Scientist: The target is the anti-CBASS protein Acb1: MMEFKDFSTGLYVAAKFSELTLDALEELQRSLRVPNPVPREKIHSTICYSRVNVPYVPSSGSFEVASSGHLEVWKTQDGSTLVLVLDSEYLRCRHMYARALGATHDFDDYTPHITLSYNVGPLSFSGDVQIPVVLDREYKEPLKLDWADDLK

The starting minibinder is: MSESSRDRRRIVLRVARTIRSLAREDLSPAEIIERFEDIVDELKATGGDDLLYAFNYAEHTFEYLYVDSPPPTPSIRELLNRIADELEERVRRR

The two are predicted to dock like this:
């Protein structure tokens, strides 16, 4: 029986971070002279983008989920994105929790990361980063896809 | 069809047209994200809830498929038009 599968509504879950972490990330963006830096209020790490809704329960509490990561530039067809790839077992486990509930994921792998810029042009960035990554909260919202489902 | 259903259909089609307009502007990935975020922030401020849901879906889907997509990725124009096509199809099949 598929009564709880909602093909018209998906699920989005992201980690949001403490002021301490946001301060550290802004300093990282500044010291590296990152072009087009993602604004403080938009900084996040996606845990789950699912094409179906599942009964994901956001974790309670605030705690450190990583203390290090490394910089990568992810080349896309039209540009280059700078990410901080997180050494976070916590985020990997949260993604797997969502998957165990039946959440979808379009790709083979999940790489927990924070996007620092969506366009760094031709610049290269690399290296390990020691940084306090402290979870403030998990943010959950539906991805509403069925806006006419109540039509008869 | 109820008046609220016709209103929601019209709103979603307006979102799809907006997305297709963005696709024609030859914007960078950062500019696309910024435009979506500006639209969402404006809608939150003016209480446009139905448009908010449509743009929020489009923004998350663009980010997911653009940043997390394995190479080769679609072009920005191709991806935005695919999102607009999906929105239009969901409304028309009702």
């Amino acid at each position: 029986m598929m009564e709880f599968k909602d093909f018209s509504t998906g699920l989005y879950v992201a980690a949001k971070f403490s002021e301490l972490t946001l301060d550290a990330l802004e300093e990282l963006q500044r010291s590296l002279r990152v072009p087009n830096p993602v604004p403080r209020e938009k900084i996040h790490s996606t845990i789950c983008y699912s094409r179906v809704n599942v009964p994901y329960v956001p974790s309670s509490g605030s705690f450190e989920v990583a203390s290090s990561g490394h910089l990568e530039v992810w080349k896309t067809q039209d540009g280059s994105t700078l990410v901080l790839v997180l050494d976070s077992e916590y985020l990997r486990c949260r993604h797997m929790y969502a998957r165990a509930l039946g959440a979808t994921h379009d790709f083979d792998d999940y790489t927990p990361h924070i996007t620092l810029s969506y366009n760094v042009g031709p610049l290269s960035f690399s290296g390990d980063v020691q940084i306090p990554v402290v979870l403030d909260r998990e943010y959950k919202e539906p991805l509403k896809l069925d806006w006419a489902d109540d039509l008869k | 069809m109820s008046e609220s259903s016709r209103d929601r259909r019209r709103i979603v089609l307006r979102v799809a047209r907006t997305i297709r307009s963005l696709a024609r502007e030859d914007l960078s990935p950062a500019e696309i994200i910024e435009r979506f975020e500006d639209i969402v922030d404006e809608l939150k401020a003016t209480g446009g809830d139905d448009l908010l849901y449509a743009f929020n879906y489009a923004e998350h889907t663009f980010e997911y498929l653009y940043v997390d997509s394995p190479p080769p990725t679609p072009s920005i124009r191709e991806l935005l038009n695919r999102i607009a096509d999906e929105l239009e199809e969901r409304v028309r099949r009702r």

Every structure and binding outcome here is computed, not measured.

The first step is T73N, at a binder loop threonine that hydrogen-bonds to the backbone of target Gln77. Is the variant a stronger or weaker binder than the starting design?

Colleague: Weaker, by prediction. Asn73 rests against target Thr76 but gives up that hydrogen bond, and binder Glu63 loses its bond to target Tyr118. These losses may explain the drop. The starting design stays the parent.

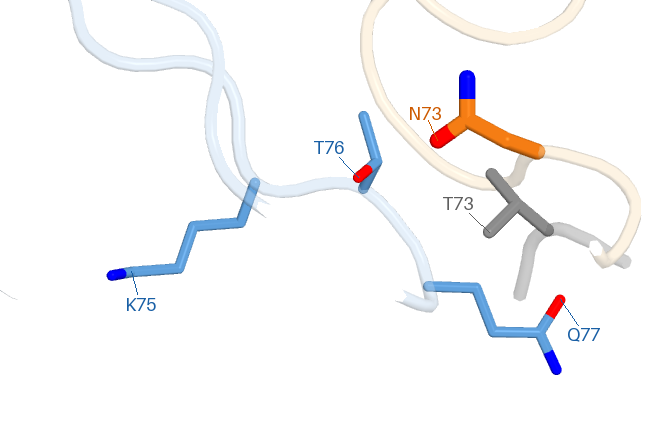
T73N near target Lys75, Thr76 and Gln77, with the old side chain gray, the new one orange and target residues blue. Throughout, dashed lines are the polar contacts of just the one model drawn; some don't hold up in repeat predictions, and the text doesn't count them.

Scientist: Binder Tyr64, in helix 3, nestles among target Tyr49, His105, Asp106 and Phe107, hydrogen-bonding to His105 and the Asp106 backbone. Does Y64Q tend to improve or spoil binding?

Colleague: It spoils predicted binding badly, and no reliable pose emerges. Glutamine can form hydrogen bonds, but probably cannot replace the ring's broad packing surface.

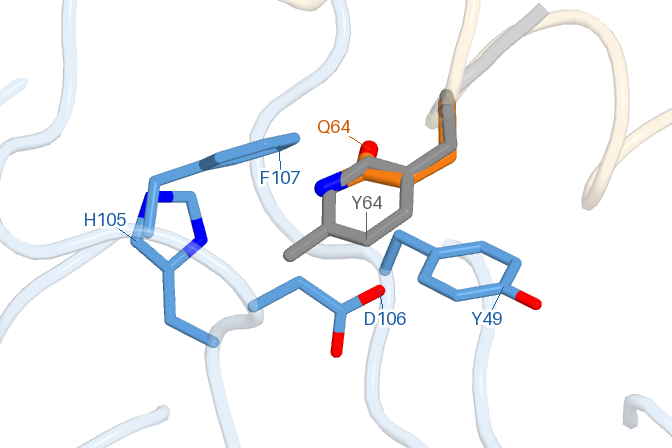
Y64Q beside target Tyr49, His105, Asp106 and Phe107.

Scientist: Y64H changes the same tyrosine, together with R94L at the binder's last residue, which grazes target Leu151. Can this variant out-bind the parent?

Colleague: No, it is predicted to fall short. His64 keeps much of the packing and bonds to target Asp106, but loses His105, while Leu94 meets target Ala148 and Leu151. The smaller ring is a plausible cause, though neither mutation is isolated.

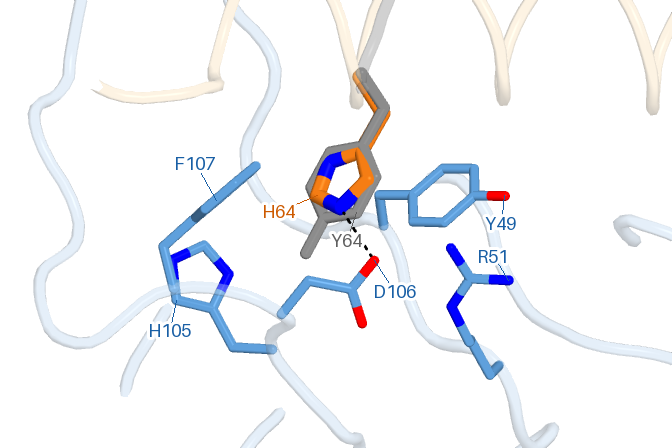
Y64H among target Tyr49, Arg51, His105, Asp106 and Phe107.

Scientist: Binder loop residue Asp68 only brushes target Trp74, Phe107 and His113. Is complex formation favored or disfavored by D68Q?

Colleague: Favored in the prediction, so this becomes the parent. Gln68 settles against target Phe107 and His113, although binder Arg8 loses its salt bridge to target Asp150. A longer, neutral side chain probably suits this aromatic patch better than a short carboxylate, which is costly to strip of water.

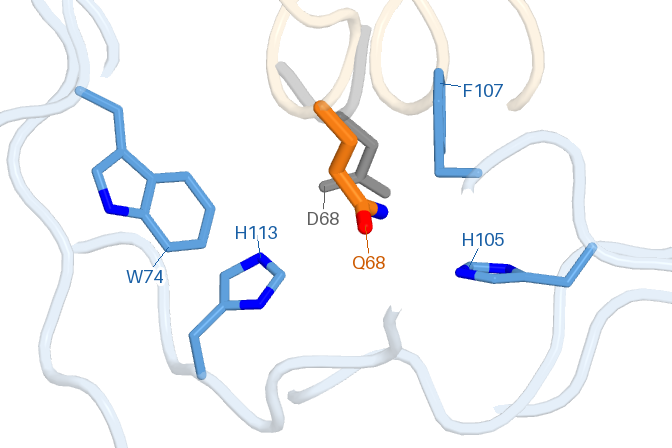
D68Q near target Trp74, His105, Phe107 and His113.

Scientist: Q68I replaces that glutamine, while S4Y changes a binder helix 1 serine with no lasting contact. How is the thermodynamic favorability of binding affected?

Colleague: It is computed to go down. Ile68 keeps target Phe107 but loses His113, and Tyr4 hardly reaches target Leu151. Branched isoleucine may lack glutamine's reach, but either mutation could be responsible.

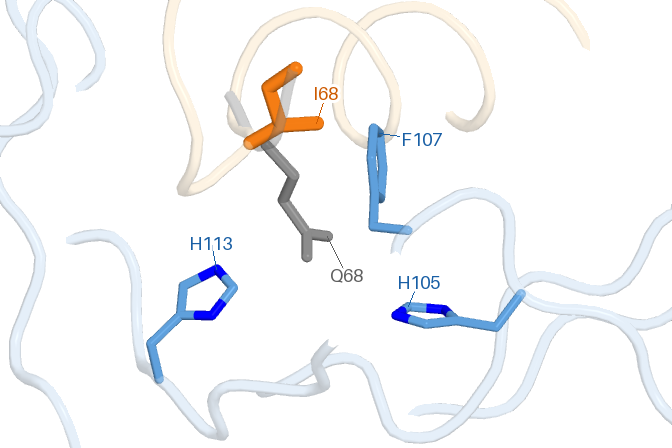
Q68I beside target His105, Phe107 and His113.

Scientist: Binder Arg8, in helix 1, now lies against target Asp149, and binder Asp41, in helix 2, forms a salt bridge with target Lys42. Do R8N and D41P together make a stronger or weaker binder?

Colleague: A weaker one, as modelled. Asn8 only skims target Trp147 and Ala148, and Pro41 has no steady partner. Losing the salt bridge could matter, as could putting proline, which lacks a backbone hydrogen-bond donor, in a helix. The two mutations' shares are unknown.

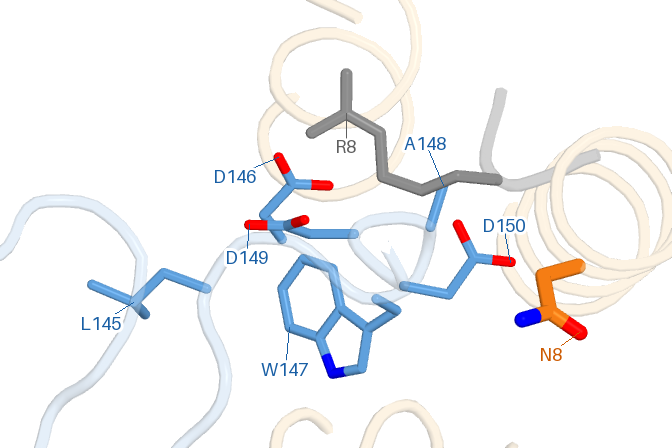
R8N alongside the target stretch from Leu145 to Asp150.

Scientist: D49N alters a binder helix 3 residue without a steady contact, and Y64W replaces the tyrosine bonded to target His105 and Asp106. Does the pair improve or spoil binding?

Colleague: It is predicted to spoil it severely, leaving no trustworthy pose. Tryptophan may be too bulky for the tyrosine's site, though D49N could contribute.

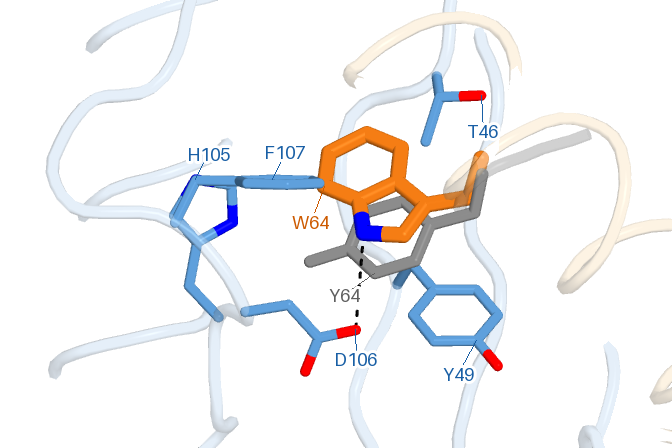
Y64W with target Thr46, Tyr49, His105, Asp106 and Phe107.

Scientist: Binder Arg14, in helix 1, makes no persistent contact with the target. Can R14E out-bind the parent?

Colleague: Yes, the predictions say it can, and it joins D68Q in the parent. Glu14 makes no steady contact either. Elsewhere, binder Arg8 regains its bonds to target Asp150 and the Trp147 backbone, and binder Pro29 meets target Asn119, while binder Tyr66 loses its bond to the backbone of target Gly79. The charge reversal may act indirectly; local contacts don't explain the gain.

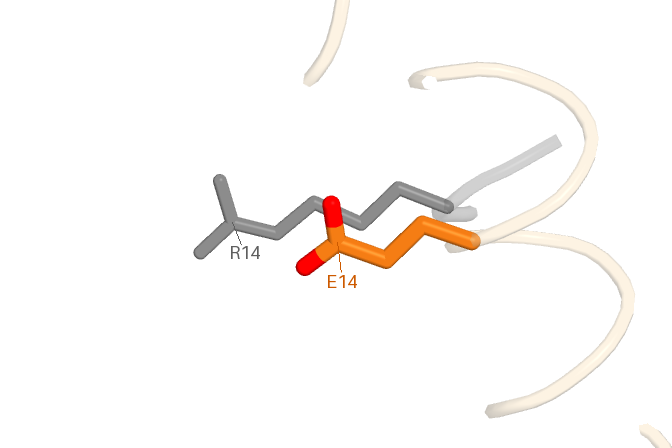
R14E, with no target residue close enough to draw.

Scientist: Binder loop residue Pro71 also lacks a steady partner. Does P71N favor or disfavor complex formation?

Colleague: It strongly disfavors it in the model. Asn71 just grazes target Gln77, the pose shifts, and binder Arg8 loses both regained bonds. Proline restricts the backbone, so it probably holds this loop in a shape that fits the target.

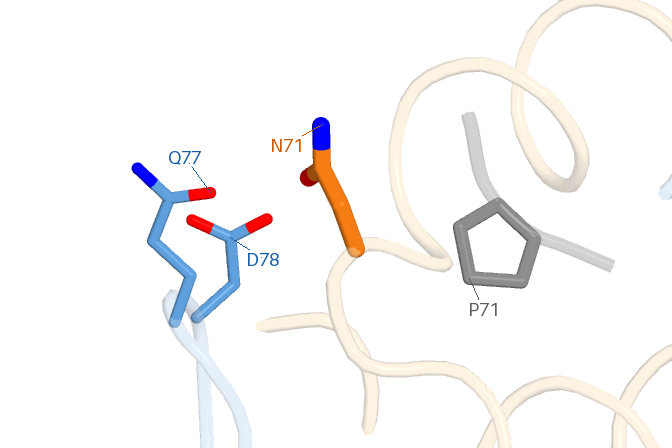
P71N near target Gln77 and Asp78, with the old binder laid onto the new pose.

Scientist: D41Y replaces the aspartate paired with target Lys42, and Y57I replaces a binder helix 3 tyrosine resting on target Leu145. What happens to the favorability of binding?

Colleague: The predicted favorability falls sharply. Tyr41 lies against target Glu41 and Lys42 without the salt bridge, and Ile57 touches target Leu143, Lys144 and Leu145. Touching more residues apparently cannot offset losing the charge pair, the ring at 57, or both.

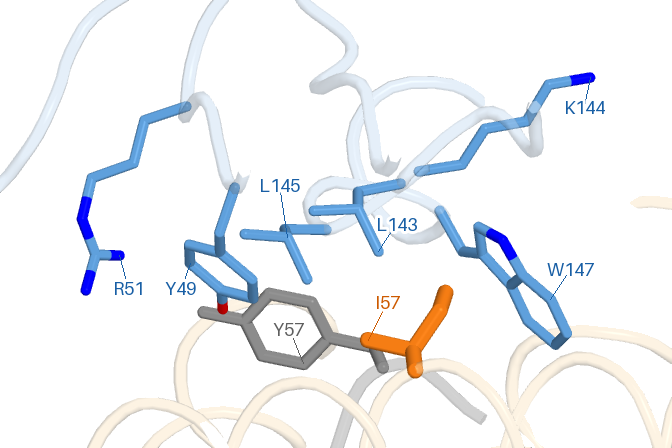
Y57I near target Tyr49, Leu143, Lys144, Leu145 and Trp147.

Scientist: Binder Val12, in helix 1, sits against target Trp147. Is the V12E variant stronger or weaker than the parent?

Colleague: It is expected to be weaker. Glu12 scarcely reaches the tryptophan, and a charged group is probably a poor substitute for valine's nonpolar surface beside that ring.

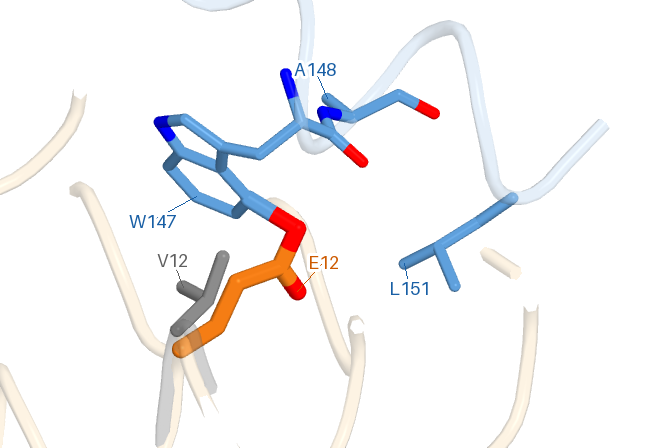
V12E beside target Trp147, Ala148 and Leu151.

Scientist: Binder Leu87, in helix 4, has only a glancing contact with target Trp147. Can L87M out-bind the parent?

Colleague: No, it roughly ties in the prediction, so the parent keeps leucine. Met87 reaches target Leu145, but binder Arg8 loses its bond to the target backbone. Gains and losses around this conservative swap may cancel.

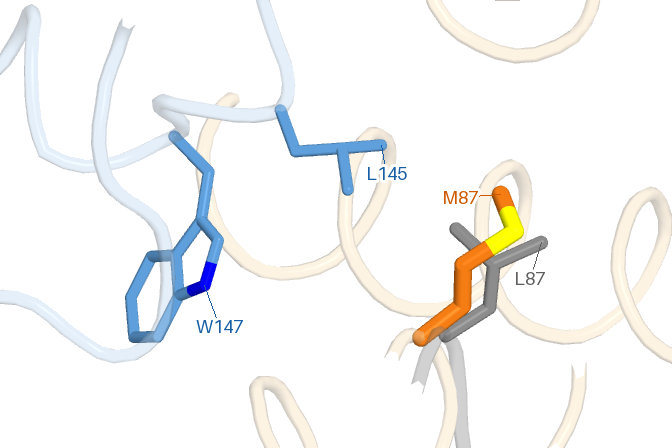
L87M near target Leu145 and Trp147.

Scientist: Binder Tyr64 still sits between target Tyr49 and Phe107, bonded to His105 and Asp106. Is complex formation favored or disfavored by Y64L?

Colleague: Disfavored, as computed. Leu64 keeps contact with target Tyr49, Asp106 and Phe107, but loses His105 and the hydrogen bonds. Since glutamine gives no reliable pose, suitably sized packing seems to hold the binder in place, with tyrosine's hydroxyl adding further grip.

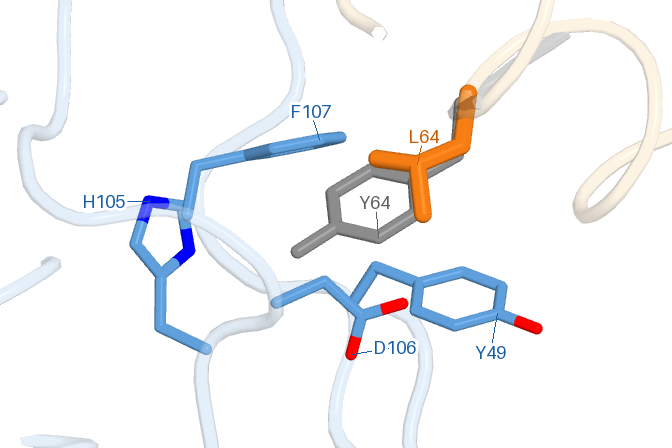
Y64L among target Tyr49, His105, Asp106 and Phe107.

Scientist: This step pairs P74Q with R90S. Binder loop residue Pro74 brushes target Gln77 and Asp78, while binder Arg90, in helix 4, leans on target Leu145 and bonds to its backbone. How does the favorability of binding respond?

Colleague: It goes up in the prediction, and both mutations enter the parent. Gln74 keeps the same light contacts, while Ser90 makes a backbone-to-backbone hydrogen bond with target Ala148. Binder Asp50, Ser69 and Pro71 gain contacts with target Trp147, Trp74 and Lys75 respectively, though binder Gln68 loses target His113. A small serine might let the backbones approach, or the loop might settle differently; neither mutation can be credited alone.

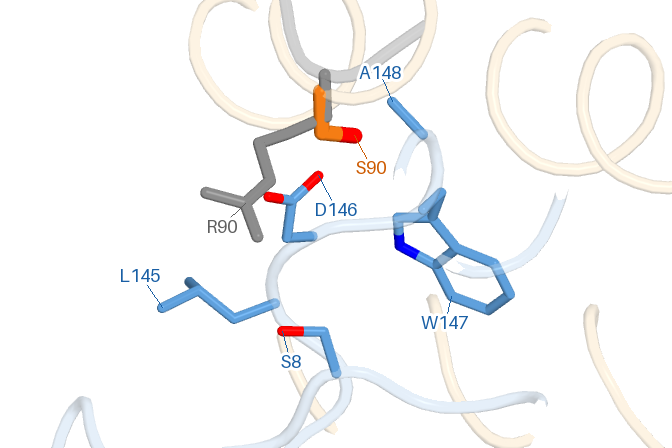
R90S near target Ser8, Leu145, Asp146, Trp147 and Ala148.

Scientist: In this parent, binder Arg8 only grazes target Asp150. Does R8K give a stronger or weaker binder?

Colleague: Weaker, by prediction, so arginine stays. Yet Lys8 forms a salt bridge with target Asp150, and binder Leu87 gains contact with target Trp147. The contacts don't explain this loss.

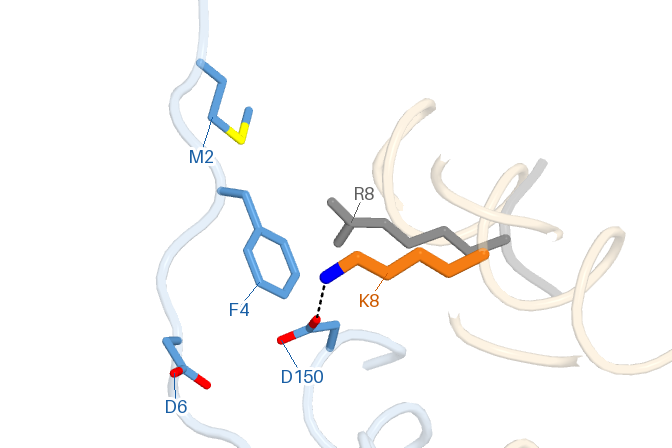
R8K near target Met2, Phe4, Asp6 and Asp150.

Scientist: Which design is best overall?

Colleague: The one carrying R14E, D68Q, P74Q and R90S. It has a confidently modelled interface and is predicted to bind far better than the start: MSESSRDRRRIVLEVARTIRSLAREDLSPAEIIERFEDIVDELKATGGDDLLYAFNYAEHTFEYLYVQSPPPTQSIRELLNRIADELEESVRRR

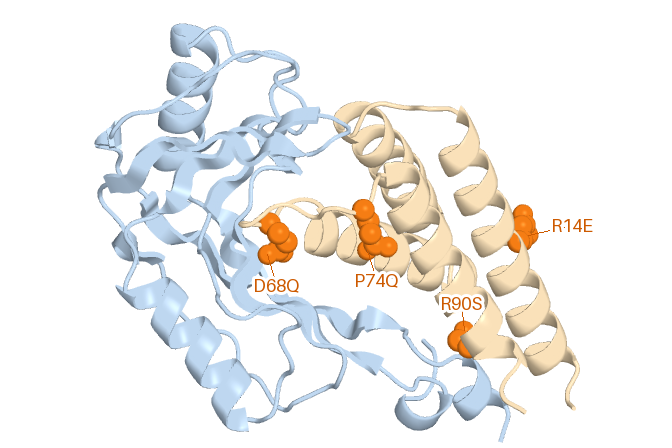
The final complex, with the target pale blue, the binder pale orange and side chains that differ from the start as orange spheres.

Scientist: What does this target want from a binder?

Colleague: The predictions favor tyrosine at binder position 64, combining ring packing with hydrogen bonds to target His105 and Asp106. They also favor nonpolar Val12 against target Trp147, neutral Gln68 beside target Phe107, and rigid Pro71 in the binder loop. Binder His60, Thr61 and Glu63 add hydrogen bonds to target Glu141, Tyr49 and Tyr118 respectively, though no step tests them.

Binder Glu14 is favored without a direct contact, and Gln74 with Ser90 as a pair. Paired mutations also suggest keeping acidic Asp41 opposite target Lys42 and aromatic Tyr57 on target Leu145. The predictions argue against replacing binder Tyr64, Pro71 or Arg8, putting an acid at position 12, or assuming that an extra contact means tighter binding.